# Minibinder mutations against a Streptomyces Activator of HSP90 ATPase 1 family protein

The target was an Activator of HSP90 ATPase 1 family protein from Streptomyces, possibly a single domain of it.

Target sequence: MPVGLTQDAGWEIGVSKTLPLPVAVVWDFLMSPEGLSLWLGPGAALPAEGDAALRSLRPRDRVRLSYGETVLQVAVSPAGDGRTVLRFHQEHMESAEERERQRAHWKGVMATIVRRVGE

Starting minibinder: MYEVFKRERRTYKGYDVRPIYSRYDDLDDDEPYYYVRFYYEKDGKKHDNLVFVDKISEAVNEVLKFL

Co-folded model of the target and the binder:
């Protein structure tokens, strides 16, 4: 089975980085208007509570949402010494080509987040 | 994805849960990670979720937090 292809969830990709900031700080940035604009697009907001597109939300832990025809999960977890692992995981992509485009996209988003939180 | 893929059907908190255990290893990540994709039905509706774990032994506890 090709790298990134699943039996049940289409093509998937994950991008992660360990950030030198506490979980609450990273999460609150991700949920801020600036943060949401970076990873969901300009002017974006999470789906409202009760909307089926908001599949799971645990504040300061993870959010899982419908992302077009795909599924996106953003998660934070403690990495020790006041650090945080930030993960973007996308699944149900329809092709290897889409997977590679989304891999590049999430790497770019991650790089921007890393730069912004380090300022 | 190279790790042995496990599927099982379990009852947790009265729900019929079907976890799928995987290791995801991509050379561009800081480190490989494990995740558990799981499916269950509640009130006639199908649900799915995914939790990240550092060790497979943590998987059940992380799944239970969503149930």
């Amino acid at each position: 089975m090709p790298v990134g292809l699943t039996q049940d969830a289409g093509w998937e990709i994950g991008v992660s980085k360990t950030l030198p900031l506490p979980v609450a700080v990273v999460w609150d940035f991700l949920m801020s208007p600036e943060g949401l604009s970076l990873w969901l697009g300009p002017g974006a907001a999470l789906p409202a509570e009760g909307d089926a597109a908001l599949r799971s939300l645990r504040p300061r832990d993870r959010v899982r949402l419908s992302y077009g025809e795909t599924v996106l999960q953003v998660a934070v977890s403690p990495a020790g010494d006041g650090r945080t692992v930030l993960r973007f995981h996308q699944e149900h992509m329809e092709s290897a080509e889409e997977r590679e485009r989304q891999r590049a996209h999430w790497k770019g988003v991650m790089a921007t987040i890393v730069r912004r939180v380090g300022e | 994805m190279y790790e042995v893929f496990k599927r099982e059907r379990r009852t947790y908190k009265g729900y019929d849960v079907r976890p799928i255990y995987s290791r995801y290893d991509d050379l561009d990540d800081d480190e490989p990670y494990y995740y558990v994709r799981f499916y269950y039905e509640k009130d006639g509706k199908k649900h799915d979720n995914l939790v990240f774990v550092d060790k497979i032994s943590e998987a059940v506890n992380e799944v239970l937090k969503f149930l």

All structures and binding outcomes described here were computed, not measured.

## Mutant 1

Y24F/D26L/N49F/D54S ranked worse than the starting design. Binder Y24 had rested against target I13 and G14, and D26 had formed salt bridges with target R99 and R103. Binder N49 had hydrogen-bonded to target S56, while D54 grazed target R87. Losing polar partners may have hurt, but the mutant could not be placed reliably, so its contacts were unknown.

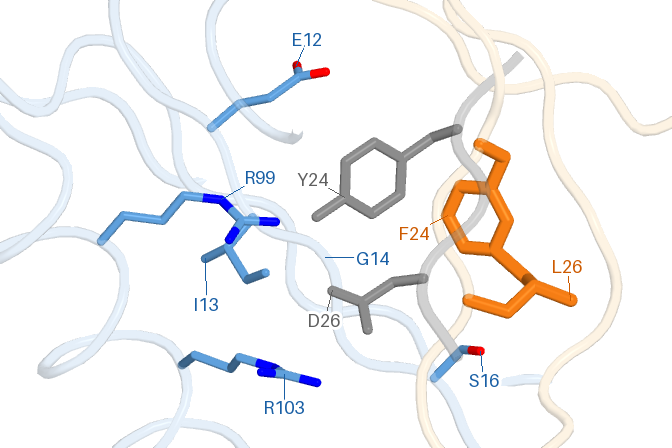
Y24F/D26L laid onto the earlier pose near target I13, G14, R99 and R103, with old side chains gray, new ones orange and target residues blue. In every panel, a dashed line is a polar contact in that particular model; the discussion ignores those that don't recur across predictions.

## Mutant 2

F5V/D28V left the ranking essentially unchanged, and the starting design remained the current lead. Binder position 5 made no lasting contact with either side chain. In a binder loop, V28 gave up the aspartate's salt bridges to target R103 and K107, suggesting that they contributed little.

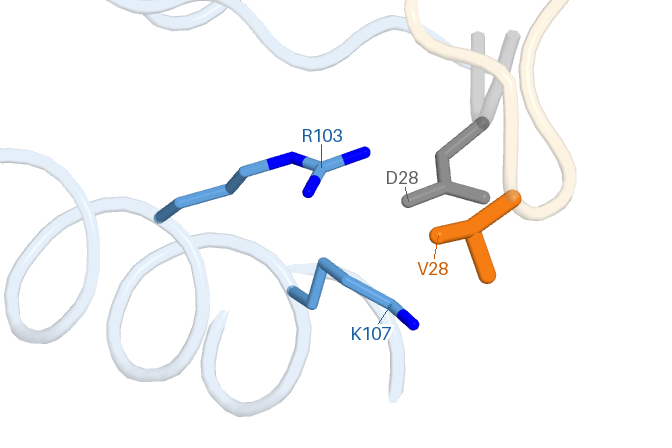
D28V beside target R103 and K107.

## Mutant 3

D28G alone ranked level with the current lead and was not kept. The bridges to target R103 and K107 disappeared again, as did one between binder R7 and target D8. Exposed salt bridges often barely repay the cost of displacing water, which may explain this tolerance.

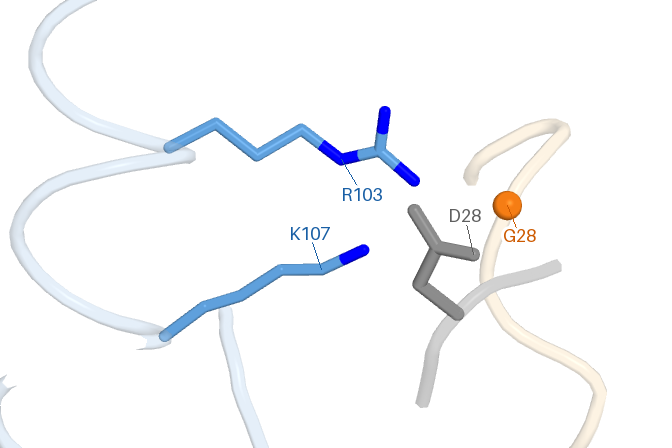
D28G beside target R103 and K107.

## Mutant 4

The calculation neither favored nor disfavored V4I/Y24F/N49R/F66Y, which was set aside. The aromatic swaps preserved packing: binder F24 against target I13 and G14, and Y66 against target R58 and R62. Binder R49 hydrogen-bonded to the backbone of target R55 but brought a positive charge near target R62, possibly offsetting any gain. Binder position 4 stayed out of contact.

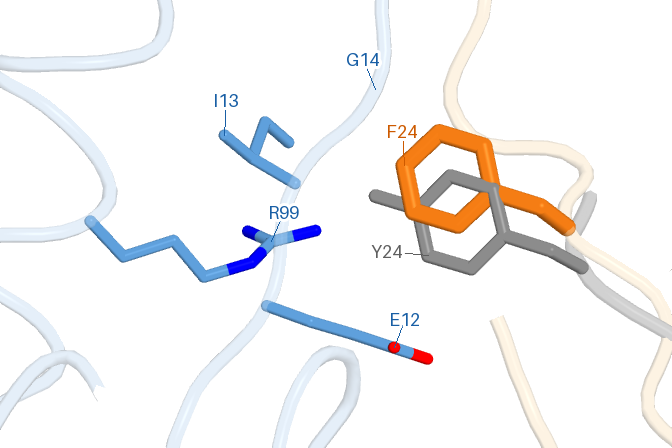
Y24F near target E12, I13, G14 and R99.

## Mutant 5

I20V/D26E/D28G/D30E was predicted to stabilize the complex and became the current lead. In the binder loop, the longer E30 kept the salt bridge to target K17 and added packing against target S16 and K17. Binder E26 traded its bridges for contact with target V3, G28 shed its bridges, and V20 lost a faint contact with target D8. Elsewhere, binder Y39 gained a hydrogen bond to target D8. The reach of E30 may have helped, but its effect was not isolated.

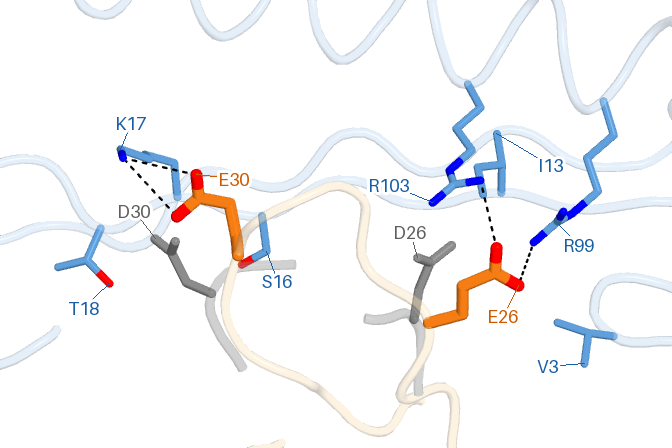
D26E/D30E with target V3, S16, K17, R99 and R103.

## Mutant 6

Y35V ranked better and was carried forward. On binder strand 4, tyrosine had hydrogen-bonded to target E12 and lain against target E12 and H89; valine kept only the H89 contact. The binder shifted, bringing its R18 against target T6 and E12. A smaller, strand-friendly side chain may have let the surfaces settle together more comfortably.

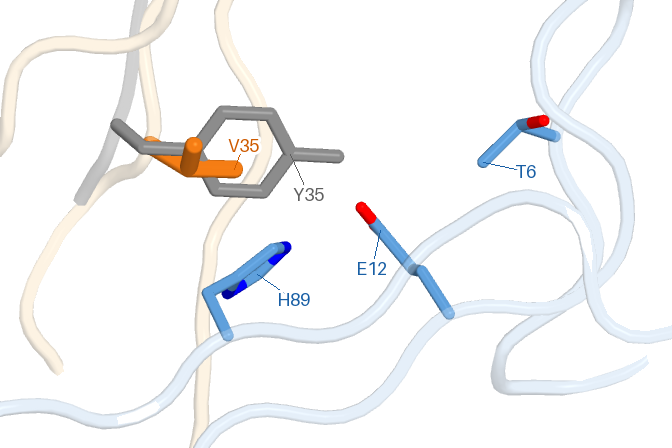
Y35V with target T6, E12 and H89.

## Mutant 7

Y2L/K55E made no appreciable difference to the ranking, so the current lead stood. Neither binder position, on strand 1 and in a loop respectively, engaged the target consistently before or after.

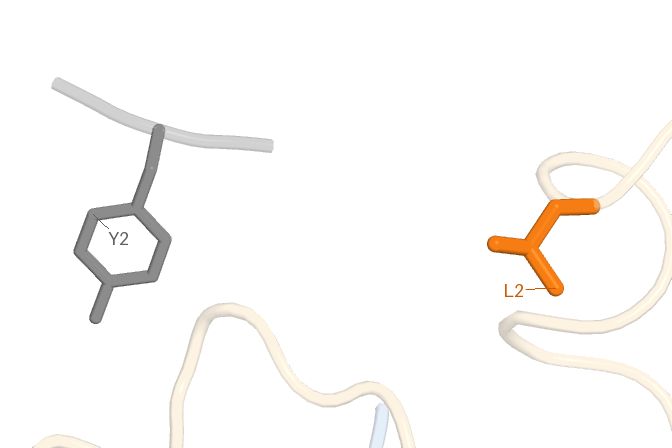
Y2L with the old binder laid onto the new pose and no target residue near enough to draw.

## Mutant 8

L27P was disfavored by the calculation and dropped. The binder's loop leucine had made no sustained contact, whereas proline formed a backbone hydrogen bond to target R103. The pose moved, and binder R18 lost its packing against target T6 and E12. Proline restricts the backbone, and in this loop sequence the rearrangement may have cost more than it gained.

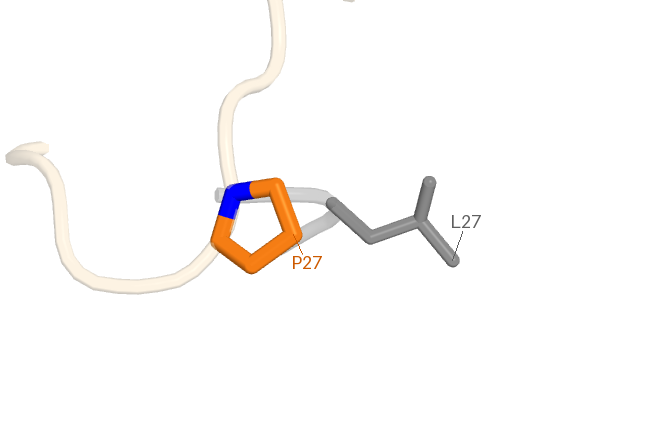
L27P with the old binder laid onto the new pose and no target residue within drawing range.

## Mutant 9

D25P/Y39F/L50K/V51F ranked far worse than the current lead, and no reliable complex emerged. Binder Y39 lost the hydroxyl suited to bonding with target D8. Binder L50, which had nestled against target Q73, H89 and E91, became a charged lysine. Binder D25 and V51 had made little or no contact, although proline can disrupt a strand. Any of these mutations could have contributed.

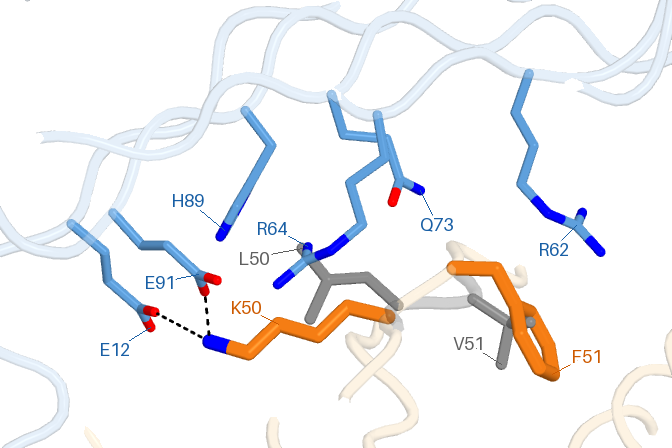
L50K/V51F near target R62, Q73, H89 and E91.

## Mutant 10

V35A/F52Y was predicted to destabilize the complex and was discarded. Binder A35 only brushed target H89, where valine had packed, while Y52 retained the ring's contacts with target A75, R87 and H89. The pose also shifted. Alanine may have been too small, or the added hydroxyl poorly accommodated.

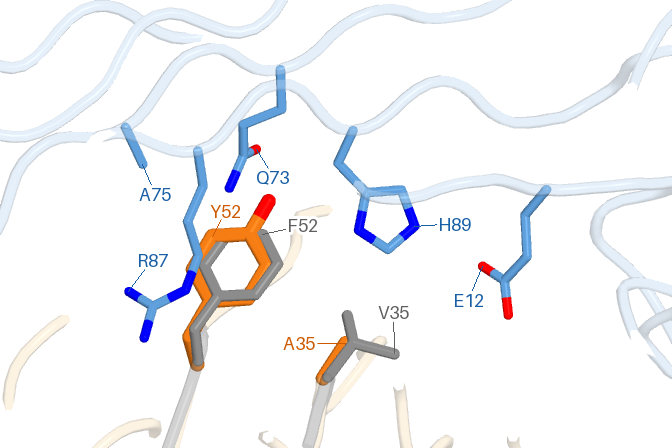
V35A/F52Y with target A75, R87 and H89.

## Mutant 11

The calculation favored Y2L/E31K, making it the current lead. Neither binder position held a lasting target contact before or after, although binder N49 gained a hydrogen bond to target R62. The contacts did not clearly explain the gain, and Y2L had brought none alongside K55E.

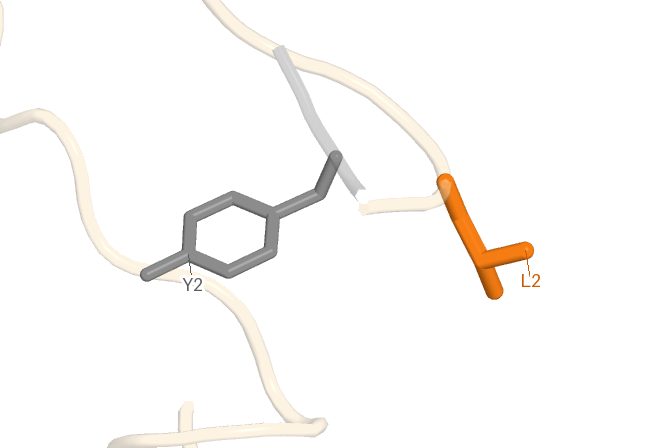
Y2L with the old binder laid onto the new pose and no target residue close enough to show.

## Mutant 12

Y24L/L27P/D29V ranked better and took over as the current lead. Binder L24 settled against target G14, where tyrosine no longer made regular contact. Binder P27 lay against target R103 and bonded to it through the backbone, while position 29 moved from grazing target K17 to skimming target G14, V15 and S16. In the shifted pose, binder R7 regained its salt bridge to target D8. Since L27P alone had been disfavored, its effect probably depended on the surrounding sequence.

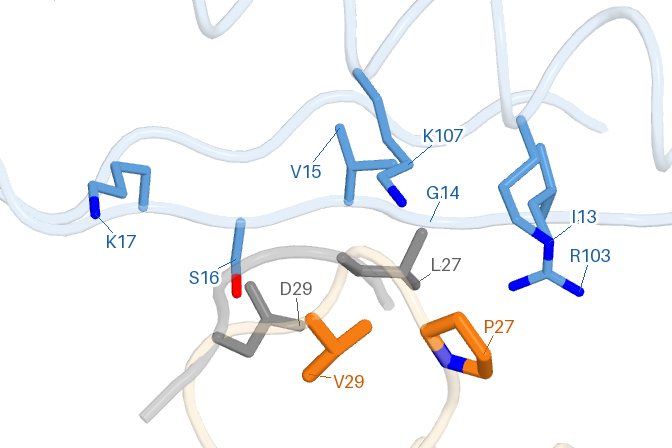
L27P/D29V with target G14, V15, S16, K17 and R103.

## Mutant 13

R10K/N49Q/A59V was strongly disfavored. On binder strand 5, the longer Q49 lost the hydrogen bond to target S56 and scarcely reached target R64. Binder positions 10 and 59 remained off the interface, yet packing by binder L2, V20 and L24 vanished. The local change did not readily explain these wider losses.

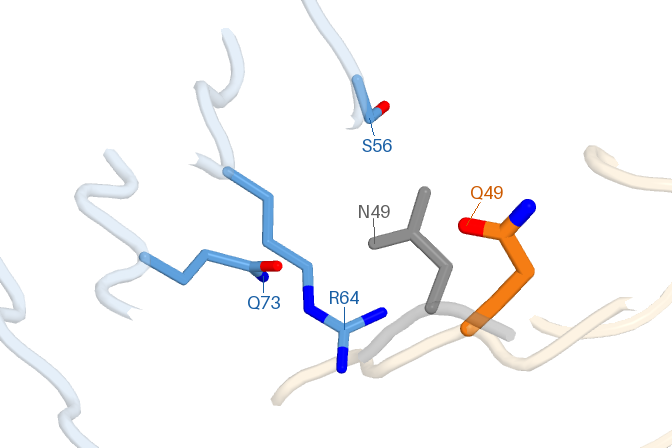
N49Q with target S56, R64 and Q73.

## Mutant 14

L24H/P27F/R37N/Y39E ranked far below the current lead, with no dependable placement on the target. It replaced the binder residues lying against target G14 and R103 and removed the charge that paired binder R37 with target E91. It also put an acid where binder Y39 had bonded to target D8. Repulsion there was plausible but could not be separated from the other changes.

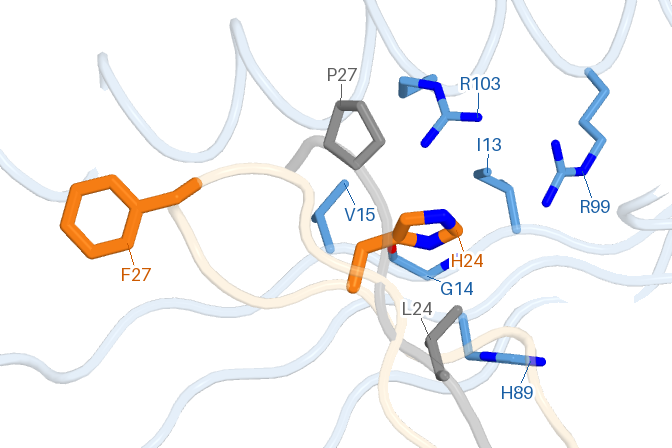
L24H/P27F laid onto the earlier pose near target G14, H89, R99 and R103.

## Mutant 15

E26H/V29A/Y39F was predicted to destabilize the complex markedly. In the current lead, binder E26 bridged to target R99 and R103; histidine instead hydrogen-bonded to R103 and the target G14 backbone. Binder F39 still lay against target D8 but could not hydrogen-bond to it, and position 29 remained marginal. Binder P27 also lost its bond to target R103. The missing charge and hydroxyl were both plausible causes.

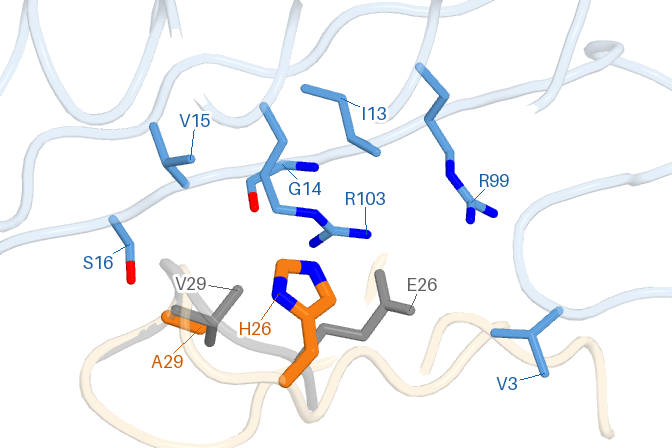
E26H/V29A with target G14, S16, R99 and R103.

## Mutant 16

The calculation heavily disfavored Y15I/R23L. Both positions lay on binder strand 3 and lacked persistent target contacts before and after, so direct interactions did not explain the result. Binder L2, V4 and V20 lost their packing as other contacts formed, perhaps reflecting a change in the binder's own sheet.

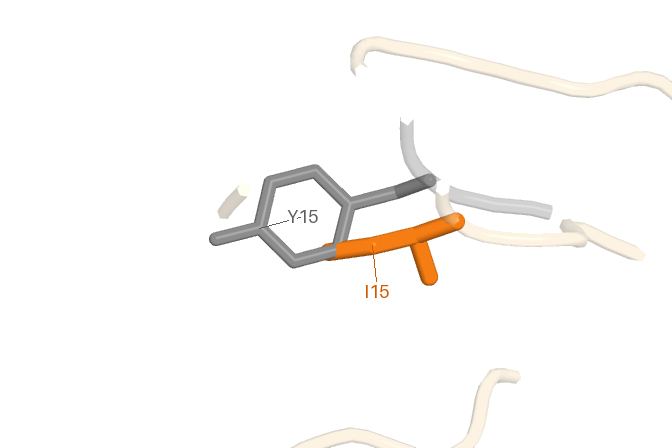
Y15I, with no target residue near enough to draw.

## Mutant 17

D48K/L50Q/F52N/F66Y ranked much worse than the current lead. Binder K48 lost the aspartate's salt bridge to target R64. Binder Q50 and N52 hydrogen-bonded to target Q73 but surrendered the packing against target Q73, A75 and H89. Binder Y66 kept its packing and added a hydrogen bond to target R62. The new polar contacts apparently could not replace the charge pairing and nonpolar coverage of strand 5.

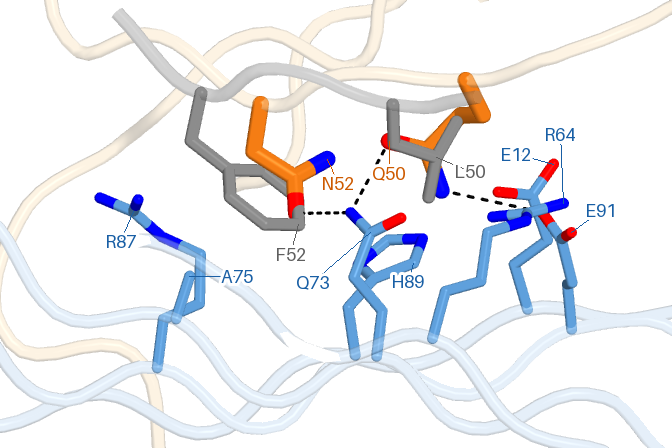
L50Q/F52N with target Q73, A75, R87 and H89.

## The best design

Mutant 12 was the best overall and ranked far better than the start, with a confidently predicted interface. It carried Y2L/I20V/Y24L/D26E/L27P/D28G/D29V/D30E/E31K/Y35V, accumulated through mutants 5, 6, 11 and 12.

Final sequence: MLEVFKRERRTYKGYDVRPVYSRLDEPGVEKPYYVVRFYYEKDGKKHDNLVFVDKISEAVNEVLKFL

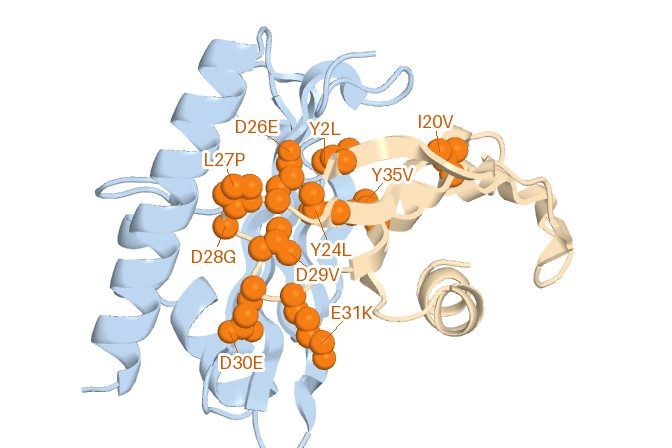
The final complex, with the target pale blue, the binder pale orange and side chains that differ from the start as orange spheres.

## What this target wants from a binder

The predictions favored nonpolar coverage of the target's sheet around Q73, A75, R87 and H89, supplied by binder L50, F52 and V35. Valine in place of tyrosine at position 35 was the only gain traced to a single mutation; the other preferences were inferred from combinations and contacts.

Around that patch, the favored binder matched the target's charges: E26 with target R99 and R103, E30 with target K17, D48 with target R64, and R37 with target E91. Binder Y39 and N49 offered hydrogen bonds to target D8 and S56, and an aromatic ring at 66 covered target R58 and R62. Binder L24 and P27 fitted against target G14 and R103, while G28 and E30 paired with the backbone of target S16. Binder position 28 needed no charge.

The calculation disfavored combinations that made binder positions 50 and 52 polar, shrank 35 to alanine, removed the acid at 26 or replaced Y39. It also disfavored proline at 27 when introduced alone, and the joint replacement of binder Y15 and R23, even though neither held a steady contact with the target.